# Recognition of a WH2 domain-containing protein by a minibinder

The target, a WH2 domain-containing protein or one domain of it: MALPILSAEARAGALQQAVAVRKERADLLADIKDGKVSLRDVLGREDPVVARIRVRRLLEALPRIGKIRAGQILREFGISETRRVQGLGTRQRERLLALFPAQE

The starting binder, 77 residues long: SLKELFDSLSEEEQIEILKTFVFGNPEGYEYAKKVFLEIFKDEENYTDELFEDDVIDNIYFQPSFIAKIVISFLENQ

A model of the two together, with the target as the first chain:
Amino acid sequence: MALPILSAEARAGALQQAVAVRKERADLLADIKDGKVSLRDVLGREDPVVARIRVRRLLEALPRIGKIRAGQILREFGISETRRVQGLGTRQRERLLALFPAQE
Amino acid sequence: SLKELFDSLSEEEQIEILKTFVFGNPEGYEYAKKVFLEIFKDEENYTDELFEDDVIDNIYFQPSFIAKIVISFLENQ
């Protein structure tokens, strides 16, 4: 099966773009863990960095939420393990925010 | 041409078509993955999860790049 002919510049551009997005997303998740950014702030964003975050990874970034608890939340709310933030319905978003209320 | 047709679509339509090719078509998924494996050939553990994250991010940030992959697949059928 023949792969497309991609210029070195196009290949390098795709590589650099993926690495940059990975870093931006990782920095955001770290800010969530450190309490600098709230779950409400994240769910209010519609840009691709946030929109494509796997809900499982988002939950795991919350303080005191590990892999087991994140999985329990997903199952309880009927959210698949592969669901990304953009795929959350309004009701699912409201349920998640109610579980993790903003600090006073 | 396929390129002309794709370019005539709205941004939202372009993104949805690219997502459907990669994630709704097993042959399309594997073709795109082969391209990304070559891009990331130096990465020791390029998992399907990483590929899926990278390709979807490229669909949103560099749709023309993914479109070249899709058109190449379709024109070489």

The site has a largely nonpolar part and a basic part. The first runs from the target's N-terminal loop (M1 to L6) onto a helix bearing A14, L15 and A18, and meets binder Y31, V35, I39, F40, F65 and F73. The second comprises target R22, R25, R52, R54, R56, R57 and R84, and mostly faces the binder's acidic fourth helix.

Every structure and effect described here is predicted, with no binding measurements involved. Residues belong to the binder unless assigned to the target.

## The acidic helix and its neighbours

The first mutant is D53->S + D54->E. In the starting design, D53 forms salt bridges with target R54 and R84, while D54 pairs with target R22 and rests against target A18. The modelled interaction gets much weaker, and no reliable bound arrangement emerges. Removing one carboxylate and lengthening its neighbour probably spoils the match to the arginines, though the effects cannot be separated.

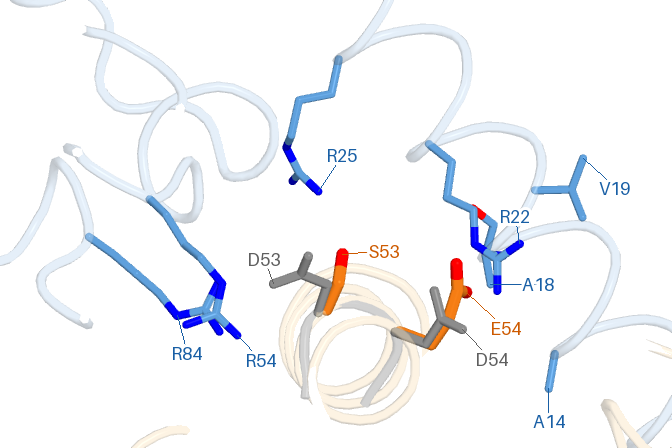
D53->S + D54->E laid onto the earlier pose, with old side chains gray, new ones orange and target residues, including R22, R54 and R84, blue. Each close-up shows one of several predicted models, with close polar atoms joined by dashes; the description keeps to bonds found in a majority of the models.

E43->L + I56->L replaces a loop glutamate paired with target R22 and an isoleucine lying against target R52. This mutant is expected to be a weaker binder than the start. L56 reaches target R52 and R84, but L43 only grazes target R22, and I39 leaves target L15. The lost salt bridge is the likeliest cost.

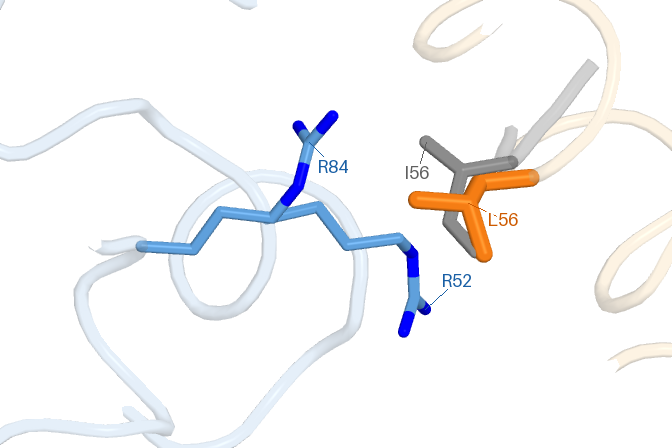
I56->L beside target R52 and R84.

In E38->D + E49->R, the first position has no steady partner, whereas E49 bridges to target R54, R56 and R57. A much weaker binder is expected, and the complex has no dependable geometry. Placing a positive charge among these arginines plausibly turns attraction into repulsion.

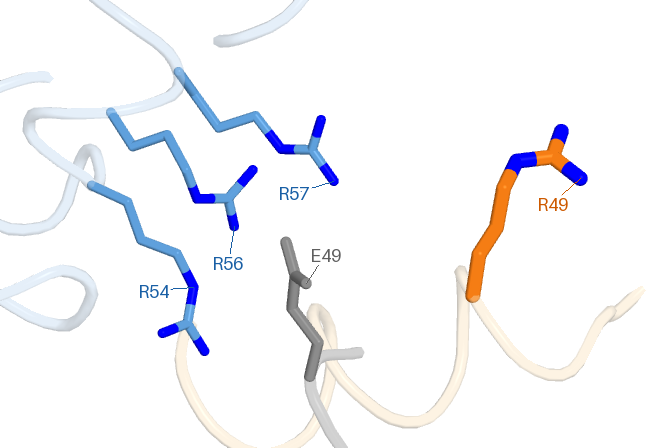
E49->R laid onto the earlier pose, with target R54, R56 and R57.

L50->A + E52->N alters a leucine that skims target R22 and a glutamate paired with target R54. The modelled interaction gets weaker, so the start remains the running best. Neither new residue holds a contact, and E49 loses its bridge to target R56, suggesting that neighbouring residues help keep these acids in position.

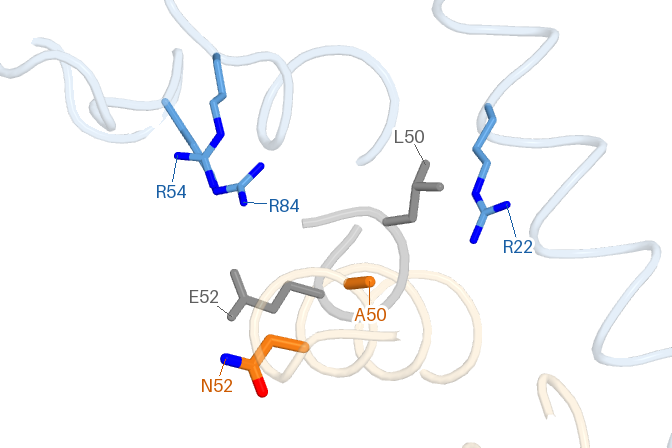
L50->A + E52->N with target R22, R54 and R84.

## Around target Q86 and the N-terminal loop

I56->Y + N76->Q changes distant sites: I56 touches target R52, and N76, near the binder's end, has no regular contact. The mutant is expected to be a stronger binder and becomes the running best. Y56 lies against target R52 and R84 and hydrogen-bonds to target Q86. Q76 reaches target M1 and A2, bonding to the latter's backbone. An aromatic ring suits the flat faces of arginines, and glutamine extends an amide farther than asparagine, so either change could contribute.

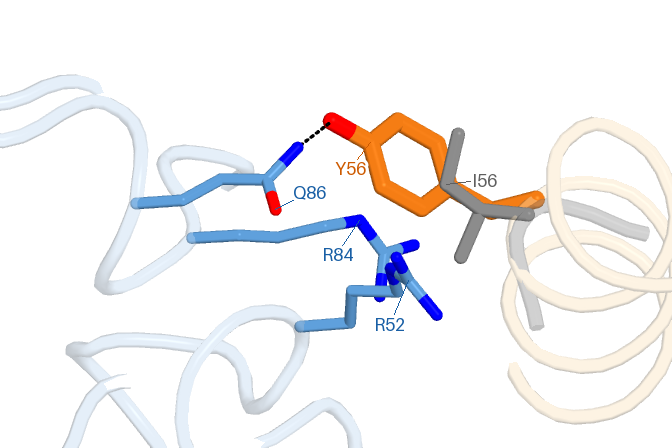
I56->Y among target R52, R84 and Q86.

On that background comes V35->F + N58->F, where V35 contacts target P4 and N58 contacts target A14. The modelled interaction gets stronger, and both changes join the running best. F35 spreads across target L3, P4 and L6, while F58 covers target A14 and A18. Both rings probably bury more nonpolar surface, with the small alanines leaving room for a bulky partner.

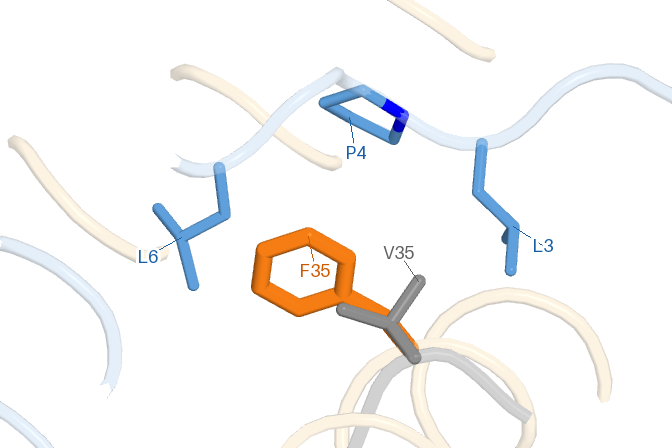
V35->F against target L3, P4 and L6.

F35->V + L50->I reverses the change facing target L3, P4 and L6, and alters a leucine now resting on target R22. The result is expected to be a weaker binder. V35 retains only target P4, and I50 scarcely reaches target R22. This supports a role for the ring at 35, although isoleucine may share the cost.

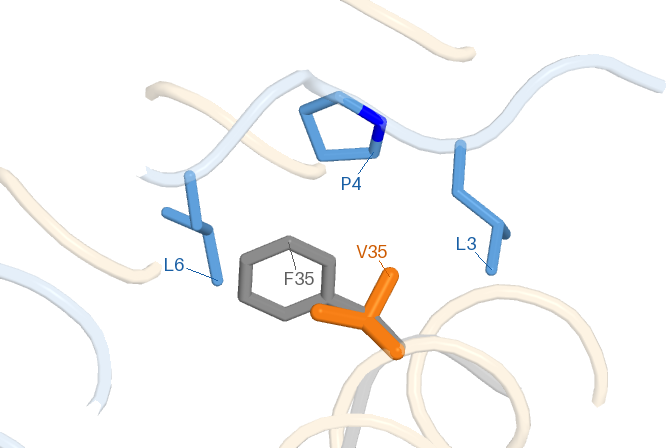
F35->V with target L3, P4 and L6.

F35->Y + D54->S adds a hydroxyl to that same ring and removes the acid paired with target R22. Here the modelled interaction gets much weaker, and the binder cannot be placed with confidence. Both mutants that alter D54 behave this way, which hints that this aspartate matters, but each carries another change.

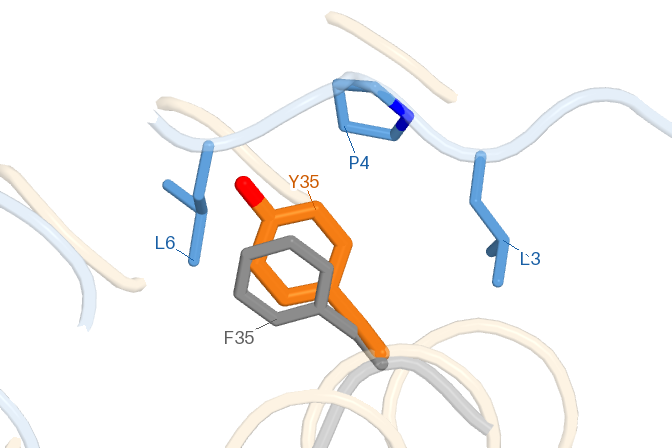
F35->Y near target L3, P4 and L6.

## The central arginines and the alanine face

In D53->S + Y60->K, the original aspartate bridges to target R54 and R84, and the tyrosine contacts target R52 and hydrogen-bonds to target Q86. The mutant is expected to be a much weaker binder. S53 bonds to target R25 instead, and K60 lies against target P48. A neutral hydroxyl seems a poor substitute for the salt bridges, and lysine adds positive charge to an already basic region.

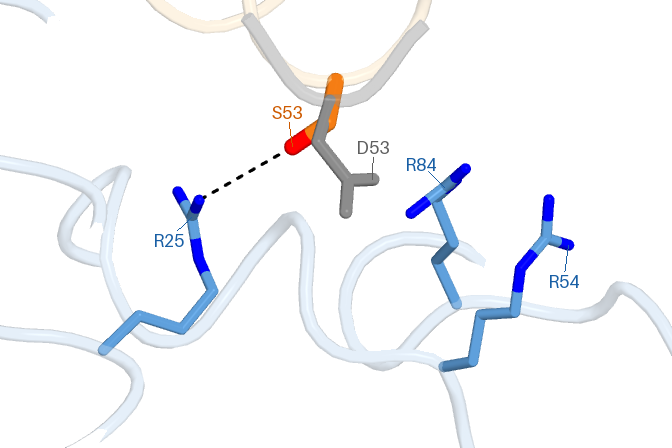
D53->S with target R25, R54 and R84.

F58->E + F65->Y changes the rings that meet at target A14, with F58 also covering target A18 and F65 target L6. The modelled interaction becomes much weaker. There is no trustworthy pose to inspect, but burying a carboxylate or hydroxyl on this nonpolar surface would probably cost hydration with little in return.

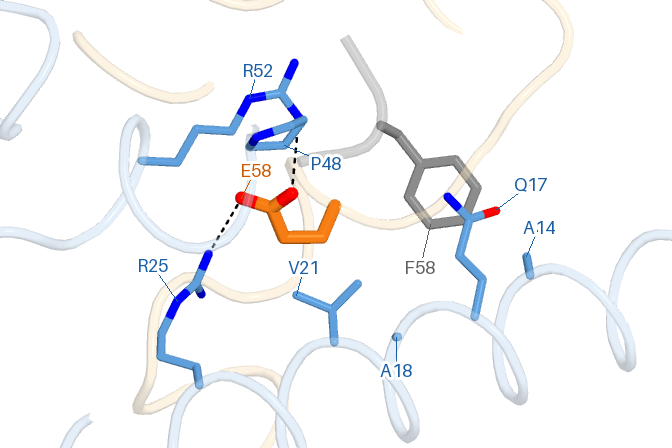
F58->E and surrounding target residues, including A14, Q17, A18 and V21.

K19->S + F65->W involves a lysine at the fringe of target Q86 and the ring on target L6 and A14. A much weaker binder is expected. S19 has no steady partner, while W65 keeps the old contacts and adds target A10; elsewhere, Y31 loses target P4. The larger ring may displace nearby packing, but the contacts do not readily explain so large a loss.

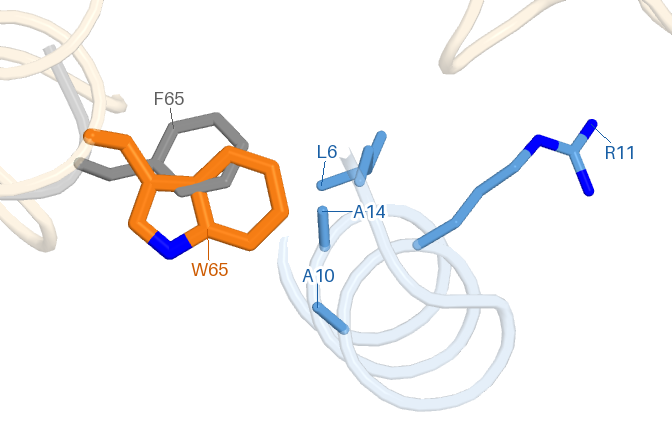
F65->W beside target L6, A10, R11 and A14.

## The R52 and R84 patch

E38->R + Y56->E starts from a glutamate whose backbone bonds to target R11 and a tyrosine engaging target R52, R84 and Q86. The modelled interaction gets weaker. R38 keeps the backbone bond and adds contacts with target L3, P4 and L6, while E56 forms a salt bridge with target R84 but gives up the other partners. The new ion pair may not repay the cost of shedding water, or the extra arginine may be unwelcome near a basic target.

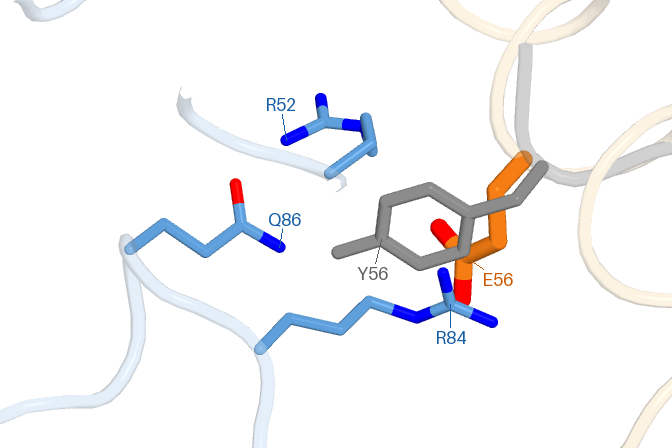
Y56->E with target R52, R84 and Q86.

E43->I + Y56->F removes the carboxylate paired with target R22 and the hydroxyl available to target Q86. This mutant is expected to be a weaker binder. I43 makes no lasting contact, F56 shifts from target R84 toward target P48 and A51, and E49 loses its bridges to target R56 and R57. As with L43, lost charge pairing is a plausible cause.

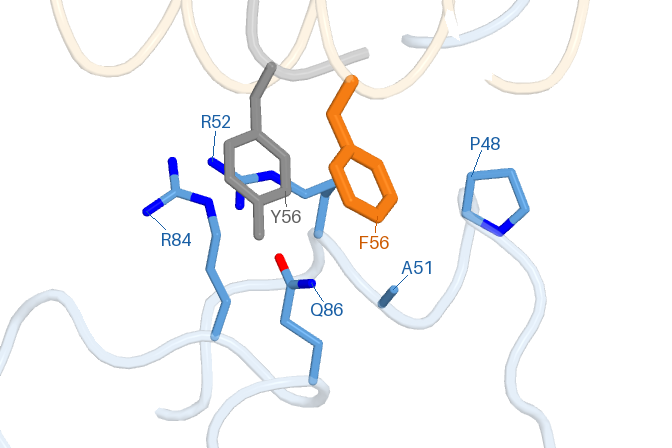
Y56->F among target P48, A51, R52, R84 and Q86.

Y56->Q + F61->N substitutes amides for the tyrosine on target R52, R84 and Q86 and the phenylalanine on target Q17 and V21. The modelled interaction is essentially unchanged, and the running best stays. Q56 touches target R84, N61 hydrogen-bonds to target R52, and F58 picks up target Q17. Neither replaced ring appears indispensable, though a gain at one position could mask a loss at the other.

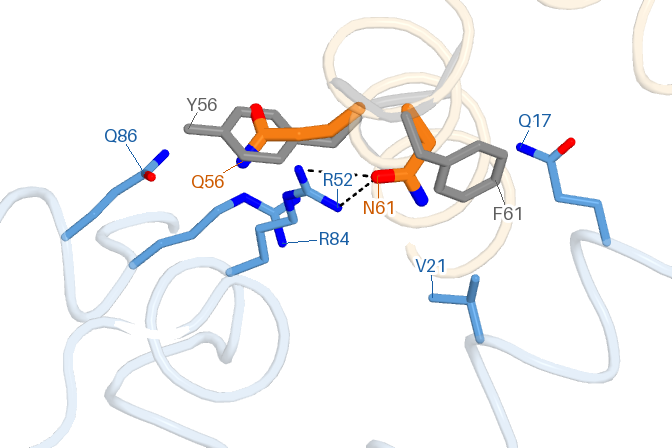
Y56->Q + F61->N with target Q17, V21, R52, R84 and Q86.

## The flanks of the interface

In E43->H + F73->N, the outgoing residues pair with target R22 and cover target M1, respectively. The mutant is expected to be a much weaker binder. H43 finds no stable partner, N73 only brushes target M1, and the loop residues K41 and D42 lose target R11. Every replacement of E43 accompanies a loss, and uncovering the methionine may deepen this one.

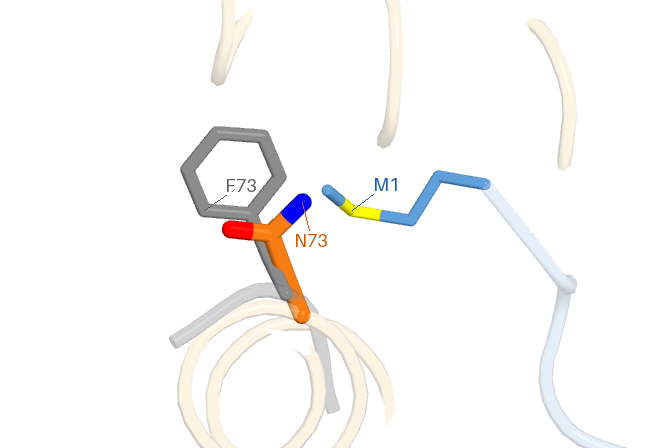
F73->N beside target M1.

K34->G + F35->Y alters neighbours that both touch target L3, with F35 also spanning target P4 and L6. The modelled interaction gets weaker. G34 hardly reaches target L3, and Y35 keeps only target P4 and L6. Exposing that leucine probably hurts, and glycine may also loosen the helix. Since Y35 permits a defined complex here, D54->S looks the likelier source of the earlier, larger loss.

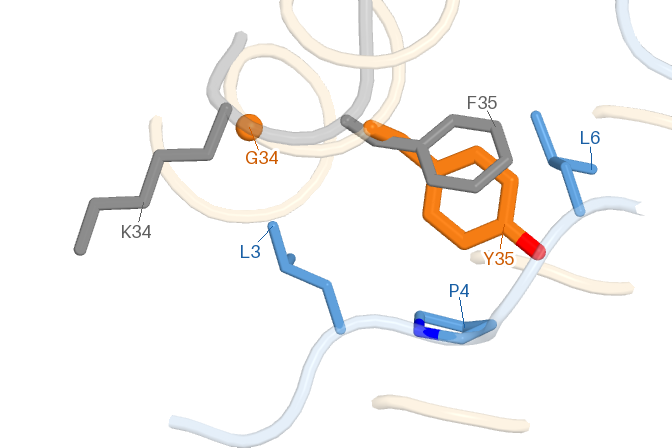
K34->G + F35->Y with target L3, P4 and L6.

Y60->V + F61->D replaces the tyrosine contacting target R52 and Q86 and the phenylalanine on target Q17 and V21. This mutant is expected to be a stronger binder and becomes the running best. V60 has only slight contact with target R52, but D61 forms a salt bridge to it, and F58 takes over target Q17. Together with N61, this suggests that a short polar side chain at 61 is well placed to engage the arginine, although the contribution of V60 is not isolated.

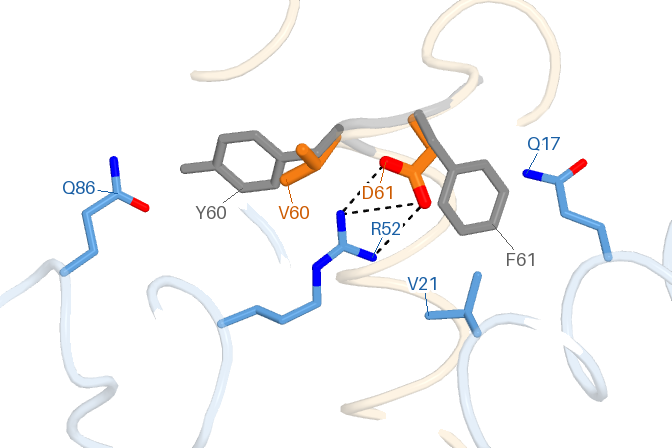
Y60->V + F61->D with target Q17, V21, R52 and Q86.

## The whole interface

The best design carries V35->F + I56->Y + N58->F + Y60->V + F61->D + N76->Q and is expected to be a much stronger binder than the start, with a confidently modelled interface.

Its sequence: SLKELFDSLSEEEQIEILKTFVFGNPEGYEYAKKFFLEIFKDEENYTDELFEDDVYDFIVDQPSFIAKIVISFLEQQ

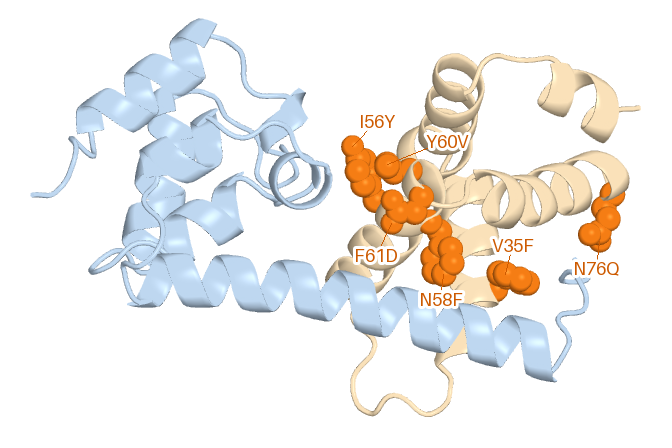
The final complex, with the target pale blue, the binder pale orange and side chains that differ from the start as orange spheres.

The predictions favor acids opposite the target's arginines: E43 and D54 for target R22, E49 for target R56 and R57, E52 for target R54, D53 for target R54 and R84, D57 for target R25 and R52, and D61 for target R52. On the nonpolar part, they favor phenylalanines at 35, 58 and 65, with Y31, F73 and Q76 holding the target's N-terminus. Tyrosine suits position 56, though glutamine is tolerated alongside N61.

Because the changes come in pairs, these preferences remain inferences. The predictions argue against neutralizing or reversing the interface acids, adding positive charge near the arginines, shrinking F35 or F73, enlarging F65, and putting polar groups where the phenylalanines meet nonpolar surface.